# A minibinder against the methionine-bearing loop of a YceI family protein

A methionine, set in a loop just ahead of a pair of glycines, is the most distinctive residue of this site on a YceI family protein from the Telluria group. The starting design is a helical minibinder of 76 residues. Nothing here has been assayed: all structures and effects on binding are model predictions.

Target sequence: MLQIDSARSLIAVTVRRGGVLARLGHDHVVAAHAISGTVWPARNRADLQFRLDELTVDKADLRKVAGLDTQPSADAIAGTRHNMLTKVLDAERFPIVSIHAERGADGQPLQVAITLHGVTRTLAIPVVLREENGVINVTGTVNLKQTDFGLTPFSVMGGAMAVQDQMALRFDISAH

Starting binder sequence: SEEIIERLKEEYLKIVEEAKDVEELKKLLARLYKELKENGIPEEEAERVLMAVIEKIAEKGFKDAYRELMKELSHV

Folding the sequences together gives this model.
Amino acid sequence: MLQIDSARSLIAVTVRRGGVLARLGHDHVVAAHAISGTVWPARNRADLQFRLDELTVDKADLRKVAGLDTQPSADAIAGTRHNMLTKVLDAERFPIVSIHAERGADGQPLQVAITLHGVTRTLAIPVVLREENGVINVTGTVNLKQTDFGLTPFSVMGGAMAVQDQMALRFDISAH
Amino acid sequence: SEEIIERLKEEYLKIVEEAKDVEELKKLLARLYKELKENGIPEEEAERVLMAVIEKIAEKGFKDAYRELMKELSHV
Repeated sequence: MLQIDSARSLIAVTVRRGGVLARLGHDHVVAAHAISGTVWPARNRADLQFRLDELTVDKADLRKVAGLDTQPSADAIAGTRHNMLTKVLDAERFPIVSIHAERGADGQPLQVAITLHGVTRTLAIPVVLREENGVINVTGTVNLKQTDFGLTPFSVMGGAMAVQDQMALRFDISAH
Repeated sequence: SEEIIERLKEEYLKIVEEAKDVEELKKLLARLYKELKENGIPEEEAERVLMAVIEKIAEKGFKDAYRELMKELSHV
């Protein structure tokens, strides 16, 4: 039985701006750093969770990794975070993201159930899994849609400025 | 058509001069965008019309309303 190493784990989500006035907006990177959970290697299972109110928005290093060439001001980040938590995610009612993963046939891909906004979606996610010296590391990418979780992507001015539905996830999860 | 574009642009440039706060400005811009879409105006032309109206707000000395609008848009 292994525990998630939050200091060496990351889930980063990139969302893109949209609408006819998109150039006035921003692409965003939202990241979970405080990920907790348990891995049962003998059972090919893992449970992970993180709180939405512990997400970071638009950290400069993560924006650079995602290829985003601008840096929103601190005020813009605070406003984006507020809108994300209150108007999109409803984090007061649904504060926790839960992830259940099972290792599939041939060990790939993983079968992953994600609960976000009280809605569970299960998908097969291709991963690179490494196991060495009692440490397990899993990396990969996956595209999700906000609307698949009952979320409405944020928009203003009748959709003239909006956030696109797609969430491009990148993850690097370690357990020891 | 170009005739529709110029008519809408002129109409909304005049209307925004009477807007009283940022919420009214957002509603006017949403309505303009809806009309541009309903008339089949291509996205590049619709963007130019919307930006012309936004820039008019800055020119008319409504700098507080413009700043508030741009601040709200930066949170998107």

The methionine is the target's Met157, which meets binder helices 2 and 4. Binder helix 3 faces the target's Val20, Leu21, Arg23 and Leu24, and the binder's C-terminal end reaches target residues His28, Gly79, Thr80 and Asn83. Substitutions are always in the binder, and each trial is compared with the parent, the best design up to that point.

## The nonpolar faces of helices 3 and 4

Trial 1 puts histidine in place of Leu50: predicted to be a worse binder. The leucine, on helix 3, rests against the target's Leu21, and histidine touches both Leu21 and Val20. Elsewhere, binder Ile54 takes over from Met51 in contacting Leu21, and binder His75 gains a hydrogen bond to target Asp75. A polar ring may be a poor match for these aliphatic partners, even though it reaches them. The parent is unchanged.

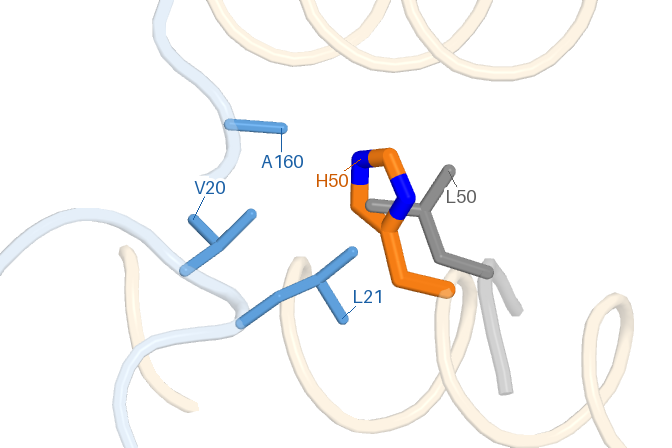
Histidine in place of Leu50 near Val20, Leu21 and Ala160, with the old side chain gray, the new one orange and target residues blue. Only one of the repeated predictions is pictured each time, with dashes for its possible hydrogen bonds; the text counts only contacts that most of the models share.

Trial 2 combines leucine in place of Lys26, aspartate in place of Glu43 and isoleucine in place of Leu73. Versus the parent, this variant is modelled as the stronger binder. Position 26 still meets the target's Met157, and position 43 its Val20. Ile73, on helix 4, keeps the leucine's contacts with target Met157 and Met161 and adds Leu24. Broader nonpolar contact could account for the gain, but no one substitution can be credited. All three are carried forward.

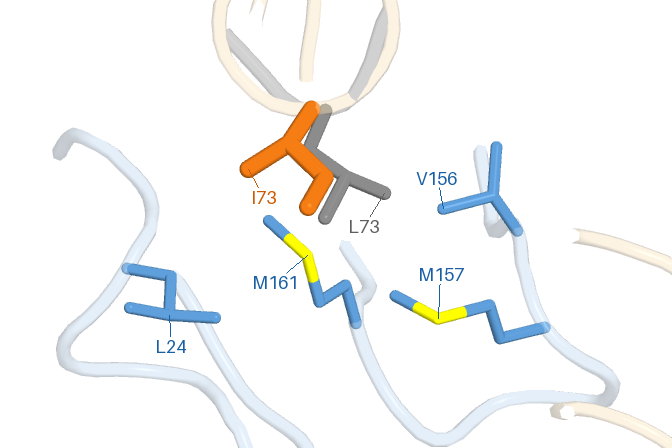
Isoleucine in place of Leu73, with target Leu24, Val156, Met157 and Met161.

Introduced into the new parent in trial 3, threonine in place of Ile73 produces a predicted loss in binding. Of the isoleucine's target partners, only Met161 remains, while Leu24 and Met157 drop away. Threonine shares the β-branch but is shorter and polar, so it presumably cannot span this hydrophobic patch. Ile73 stays.

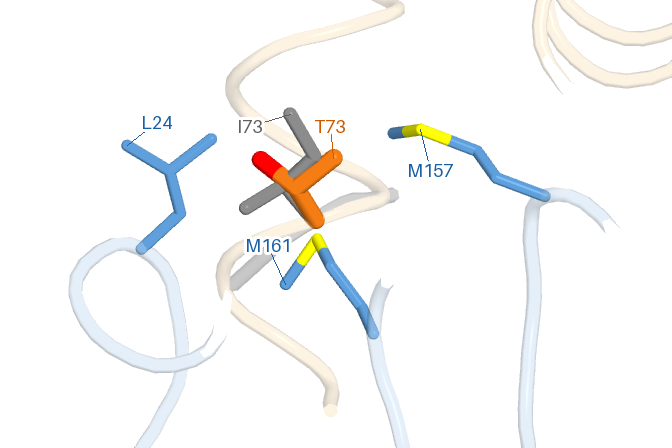
Threonine in place of Ile73, with target Leu24, Met157 and Met161.

In trial 4, valine in place of Glu72 is expected to yield a tighter binder. The glutamate, on helix 4, has no consistent target partner, and valine only grazes the target's Val156. Meanwhile, binder Leu26 eases away from Met157. These contacts explain little, although removing a charge beside a hydrophobic loop may help. Val72 joins the parent.

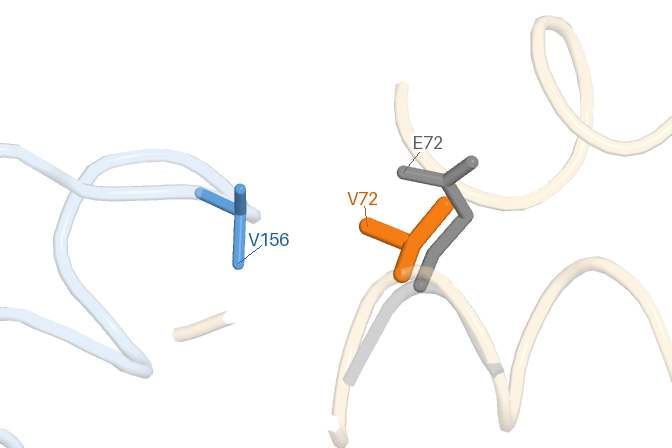
Valine in place of Glu72, beside target Val156.

## Helices 2, 3 and 4 around the target's loops

Trial 5 brings together alanine in place of Leu26, phenylalanine in place of Tyr33 and alanine in place of Glu47. Relative to the parent, the variant is predicted to bind far worse. Position 26 remains at the fringe of the target's Met157. Phe33 keeps the tyrosine's contacts with target Val20, Gly159 and Ala160 but loses Gly158. Ala47 gives up the salt bridge to target Arg23 and touches Val20 instead. The missing ion pair is a plausible cause, though this trial cannot apportion the loss. None of the three is kept.

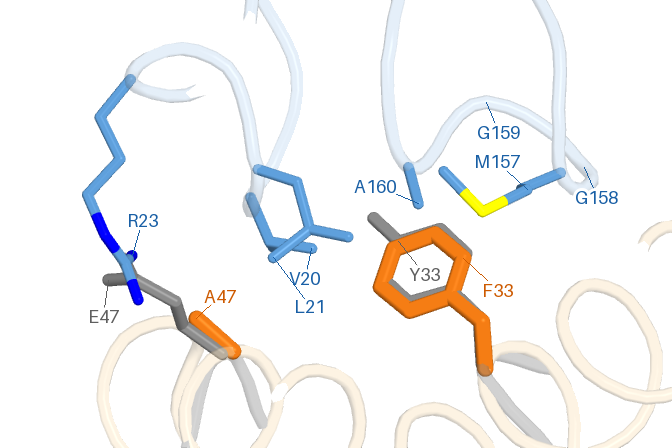
Phenylalanine in place of Tyr33 and alanine in place of Glu47, with target Val20, Leu21, Arg23 and Met157 through Ala160.

Trial 6 places valine where Ala30 stands: expected to be a much worse binder. The alanine, on helix 2, lies against the target's Met157, and valine touches Gly158 as well. The added contact may reflect crowding where helix and loop approach closely. Valine is also less favorable than alanine within a helix. Ala30 is retained.

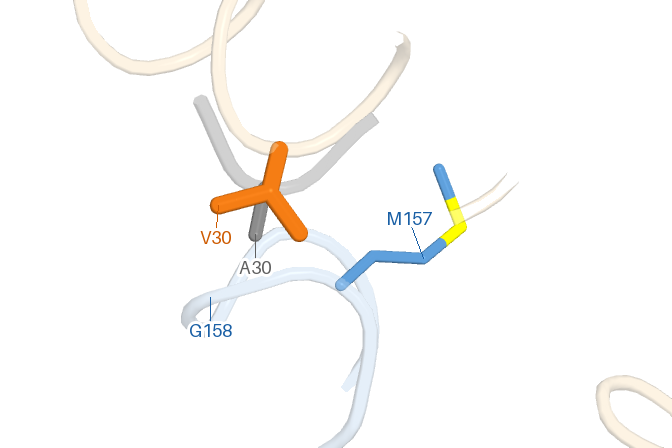
Valine in place of Ala30, with target Met157 and Gly158.

Trial 7 has valine in place of Leu26, isoleucine in place of Val72 and serine in place of Val76. Against the parent, it is predicted to be the weaker binder by a wide margin. The complex cannot be modelled reliably, so the new contacts are unknown. In the parent, positions 26 and 72 touch the target only lightly, whereas the terminal Val76 nestles among target Phe154, Val156 and Met161 and hydrogen-bonds through the backbone to His28. Serine would offer that cluster little nonpolar surface, but its effect is not isolated. The combination is dropped.

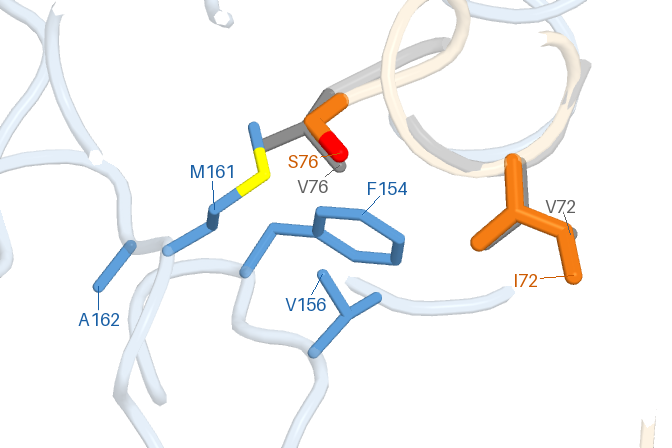
Serine in place of Val76 and isoleucine in place of Val72, with target Phe154, Val156, Met161 and Ala162.

Introduced in trial 8, isoleucine in place of Leu50 produces essentially no net change in predicted binding. Both side chains rest on the target's Leu21, which binder Glu47 now also touches. Taken with the histidine result, this suggests that aliphatic character matters more here than the position of the branch. The parent keeps Leu50.

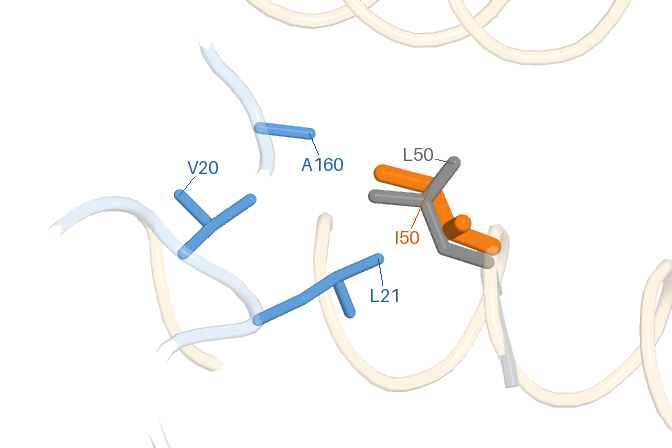
Isoleucine in place of Leu50, with target Val20, Leu21 and Ala160.

Arginine in place of Leu29, applied in trial 9, is predicted to yield a far looser binder. The leucine extends from helix 2 to the target's Met157, while the arginine variant has no dependable bound arrangement to inspect. A long, charged side chain is likely to be costly against a methionine, which offers no countercharge. The substitution is discarded.

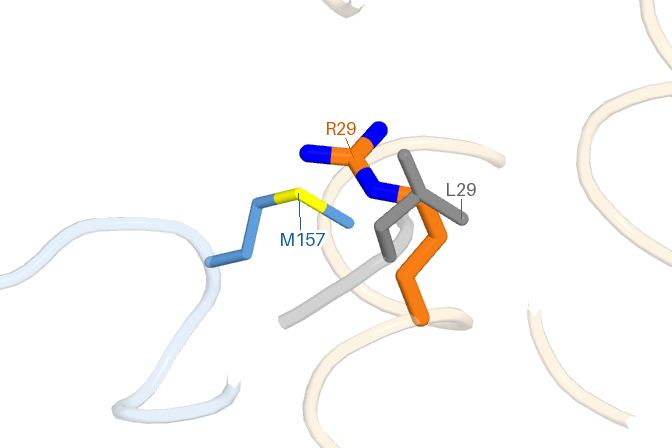
Arginine in place of Leu29, with target Met157.

Relative to the parent, the variant in trial 10, with methionine in place of Glu47, is predicted to bind worse. The glutamate on helix 3 lies against the target's Arg23 and forms a salt bridge with it. Methionine instead meets Val20, as alanine does in trial 5. This nonpolar contact apparently does not make up for the ion pair, and Glu47 remains.

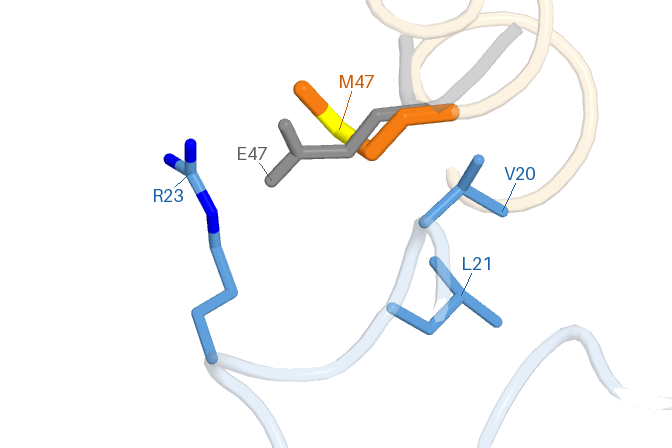
Methionine in place of Glu47, with target Val20, Leu21 and Arg23.

Trial 11 tests valine in place of Leu26 on its own: modelled as a worse binder. Valine makes firmer contact with the target's Met157 than the leucine does, so the contacts do not explain the result. Its lower helix propensity may be involved. The predicted loss is smaller than in trial 7, implying that the changes at positions 72 or 76 add to the cost there. Leu26 stays.

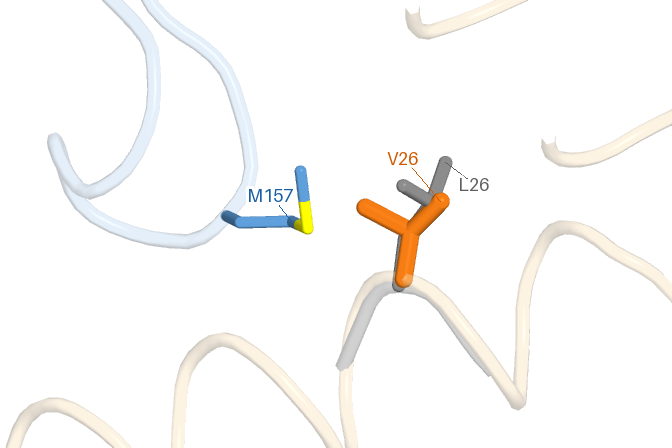
Valine in place of Leu26, with target Met157.

Trial 12 has histidine in place of Tyr33, and versus the parent it is expected to be about as good a binder. The smaller ring preserves contact with target Val20, Gly159 and Ala160, and trades the tyrosine's packing against Gly158 for a hydrogen bond to that residue's backbone. Glycines leave the main chain accessible, which may be why a polar ring is tolerated here but not at position 50. Tyr33 is kept.

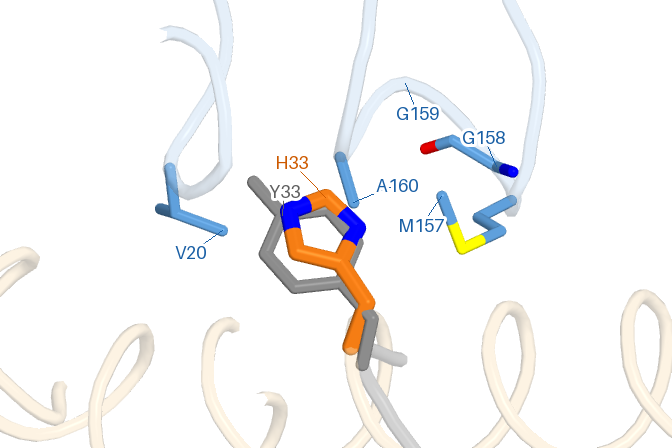
Histidine in place of Tyr33, with target Val20 and Met157 through Ala160.

Introduced in trial 13, threonine in place of Leu29 produces a large predicted loss in binding. Threonine still touches the target's Met157, so the identity of the partner does not explain the difference. A short, polar side chain presumably covers the methionine less well, and its β-branch may disfavor helix 2. The parent is unchanged.

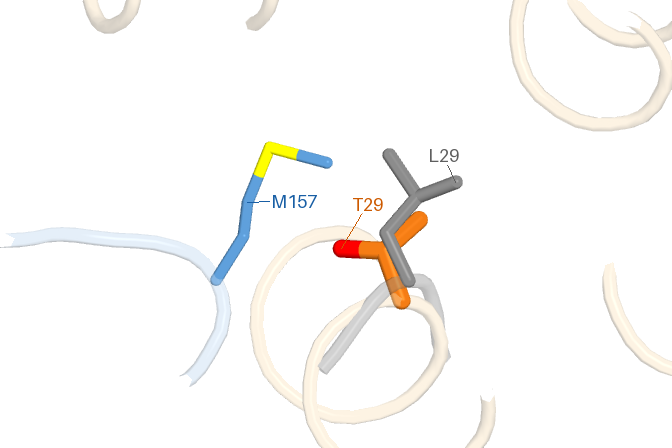
Threonine in place of Leu29, with target Met157.

## The end of helix 4 and the contacts at Met157 and Arg23

In trial 14, glutamate in place of His75 is expected to yield a tighter binder. The histidine lies against target Ala76 and Gly79 and makes backbone hydrogen bonds with Thr80 and Asn83. Glutamate retains only the Gly79 contact and the Thr80 bond. With no new partner and no salt bridge, the contacts leave the predicted gain unexplained. Glu75 is carried forward.

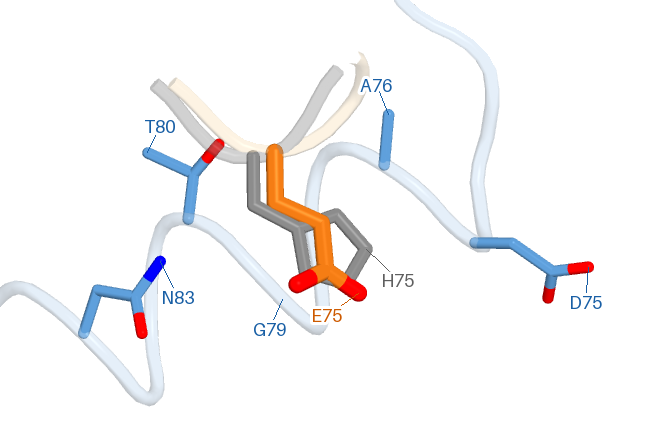
Glutamate in place of His75, with target Asp75, Ala76, Gly79, Thr80 and Asn83.

Relative to this parent, the variant in trial 15, with histidine in place of Leu29, is predicted to bind worse. Histidine maintains contact with the target's Met157, which binder Leu69 now reaches too. Arginine, threonine and histidine are all more polar than leucine and all fall short of it, suggesting that the methionine favors a hydrophobic neighbor here. Leu29 is retained.

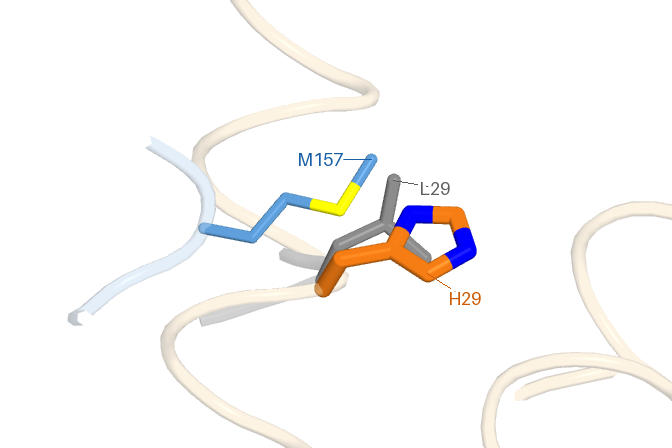
Histidine in place of Leu29, with target Met157.

Trial 16 puts aspartate in place of Glu47: predicted to be a far worse binder. The parent has the salt bridge to target Arg23, whereas the variant's placement on the target is too uncertain to assign contacts. Aspartate keeps the charge but is one methylene shorter, and it favors helices less. With the methionine result, this suggests that both charge and reach matter. Glu47 stays.

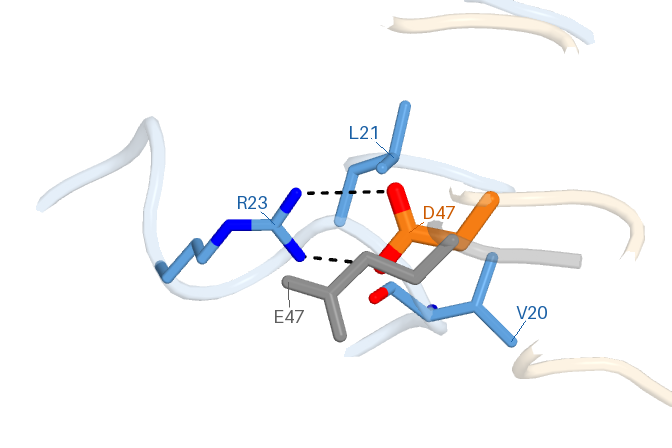
Aspartate in place of Glu47, with target Val20, Leu21 and Arg23.

Trial 17 has serine in place of Ile73, and versus the parent it is modelled as much the weaker binder. Like threonine, serine touches target Met161 but loses Leu24 and Met157. Binder Tyr33 also loses contact with Gly158. Serine has still less nonpolar surface than threonine, which may explain the larger predicted loss. Ile73 is kept.

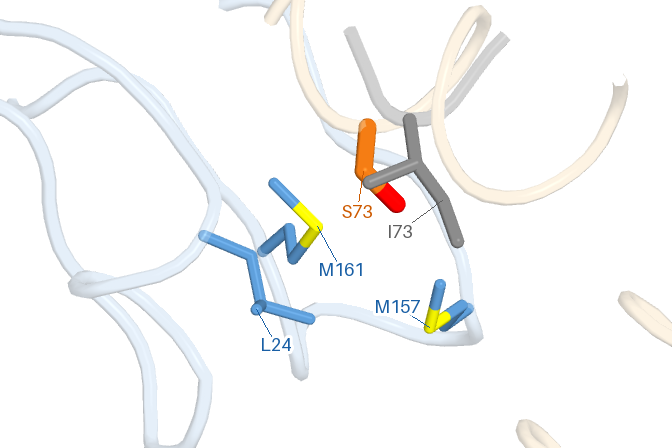
Serine in place of Ile73, with target Leu24, Met157 and Met161.

## The interface as a whole

The best design is the variant from trial 14, which differs from the start by Leu26, Asp43, Val72, Ile73 and Glu75. It is predicted to bind far better than the starting design, and its interface is modelled with confidence.

Final binder sequence: SEEIIERLKEEYLKIVEEAKDVEELLKLLARLYKELKENGIPDEEAERVLMAVIEKIAEKGFKDAYRELMKVISEV

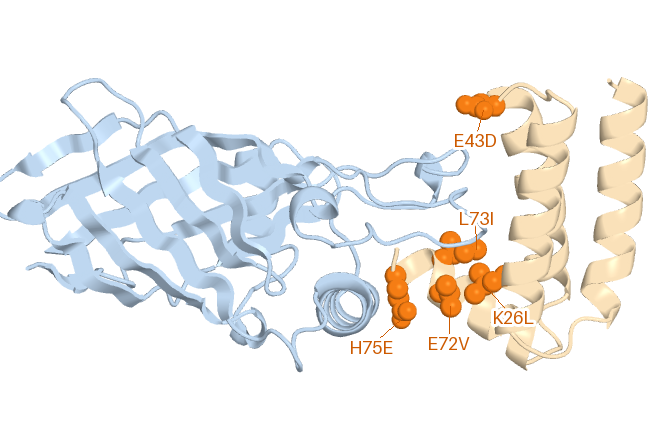
The final complex, with the target pale blue, the binder pale orange and the side chains that differ from the start as orange spheres.

The predictions favor a close-fitting hydrophobic surround for the target's Met157: leucine at binder position 29, a small alanine at 30, and isoleucine at 73, which also reaches target Leu24 and Met161. On helix 3, they favor glutamate at 47 to pair with target Arg23, and leucine or isoleucine at 50 against target Leu21. Tyrosine and histidine serve about equally at 33, along the target's glycines. Binder Met51 and Val76 add nonpolar contacts and Asp43 meets target Val20, although none of these three is tested alone. At the margins, the predictions prefer leucine to valine at 26, valine to glutamate at 72, and glutamate to histidine at 75.

The changes to avoid, by the same predictions, are polar side chains at 29, 50 or 73, added bulk at 30, and shortening or neutralizing the acid at 47. Extra contacts alone are a poor guide, since the predictions here appear to favor side chains whose size and polarity match the target residues they face.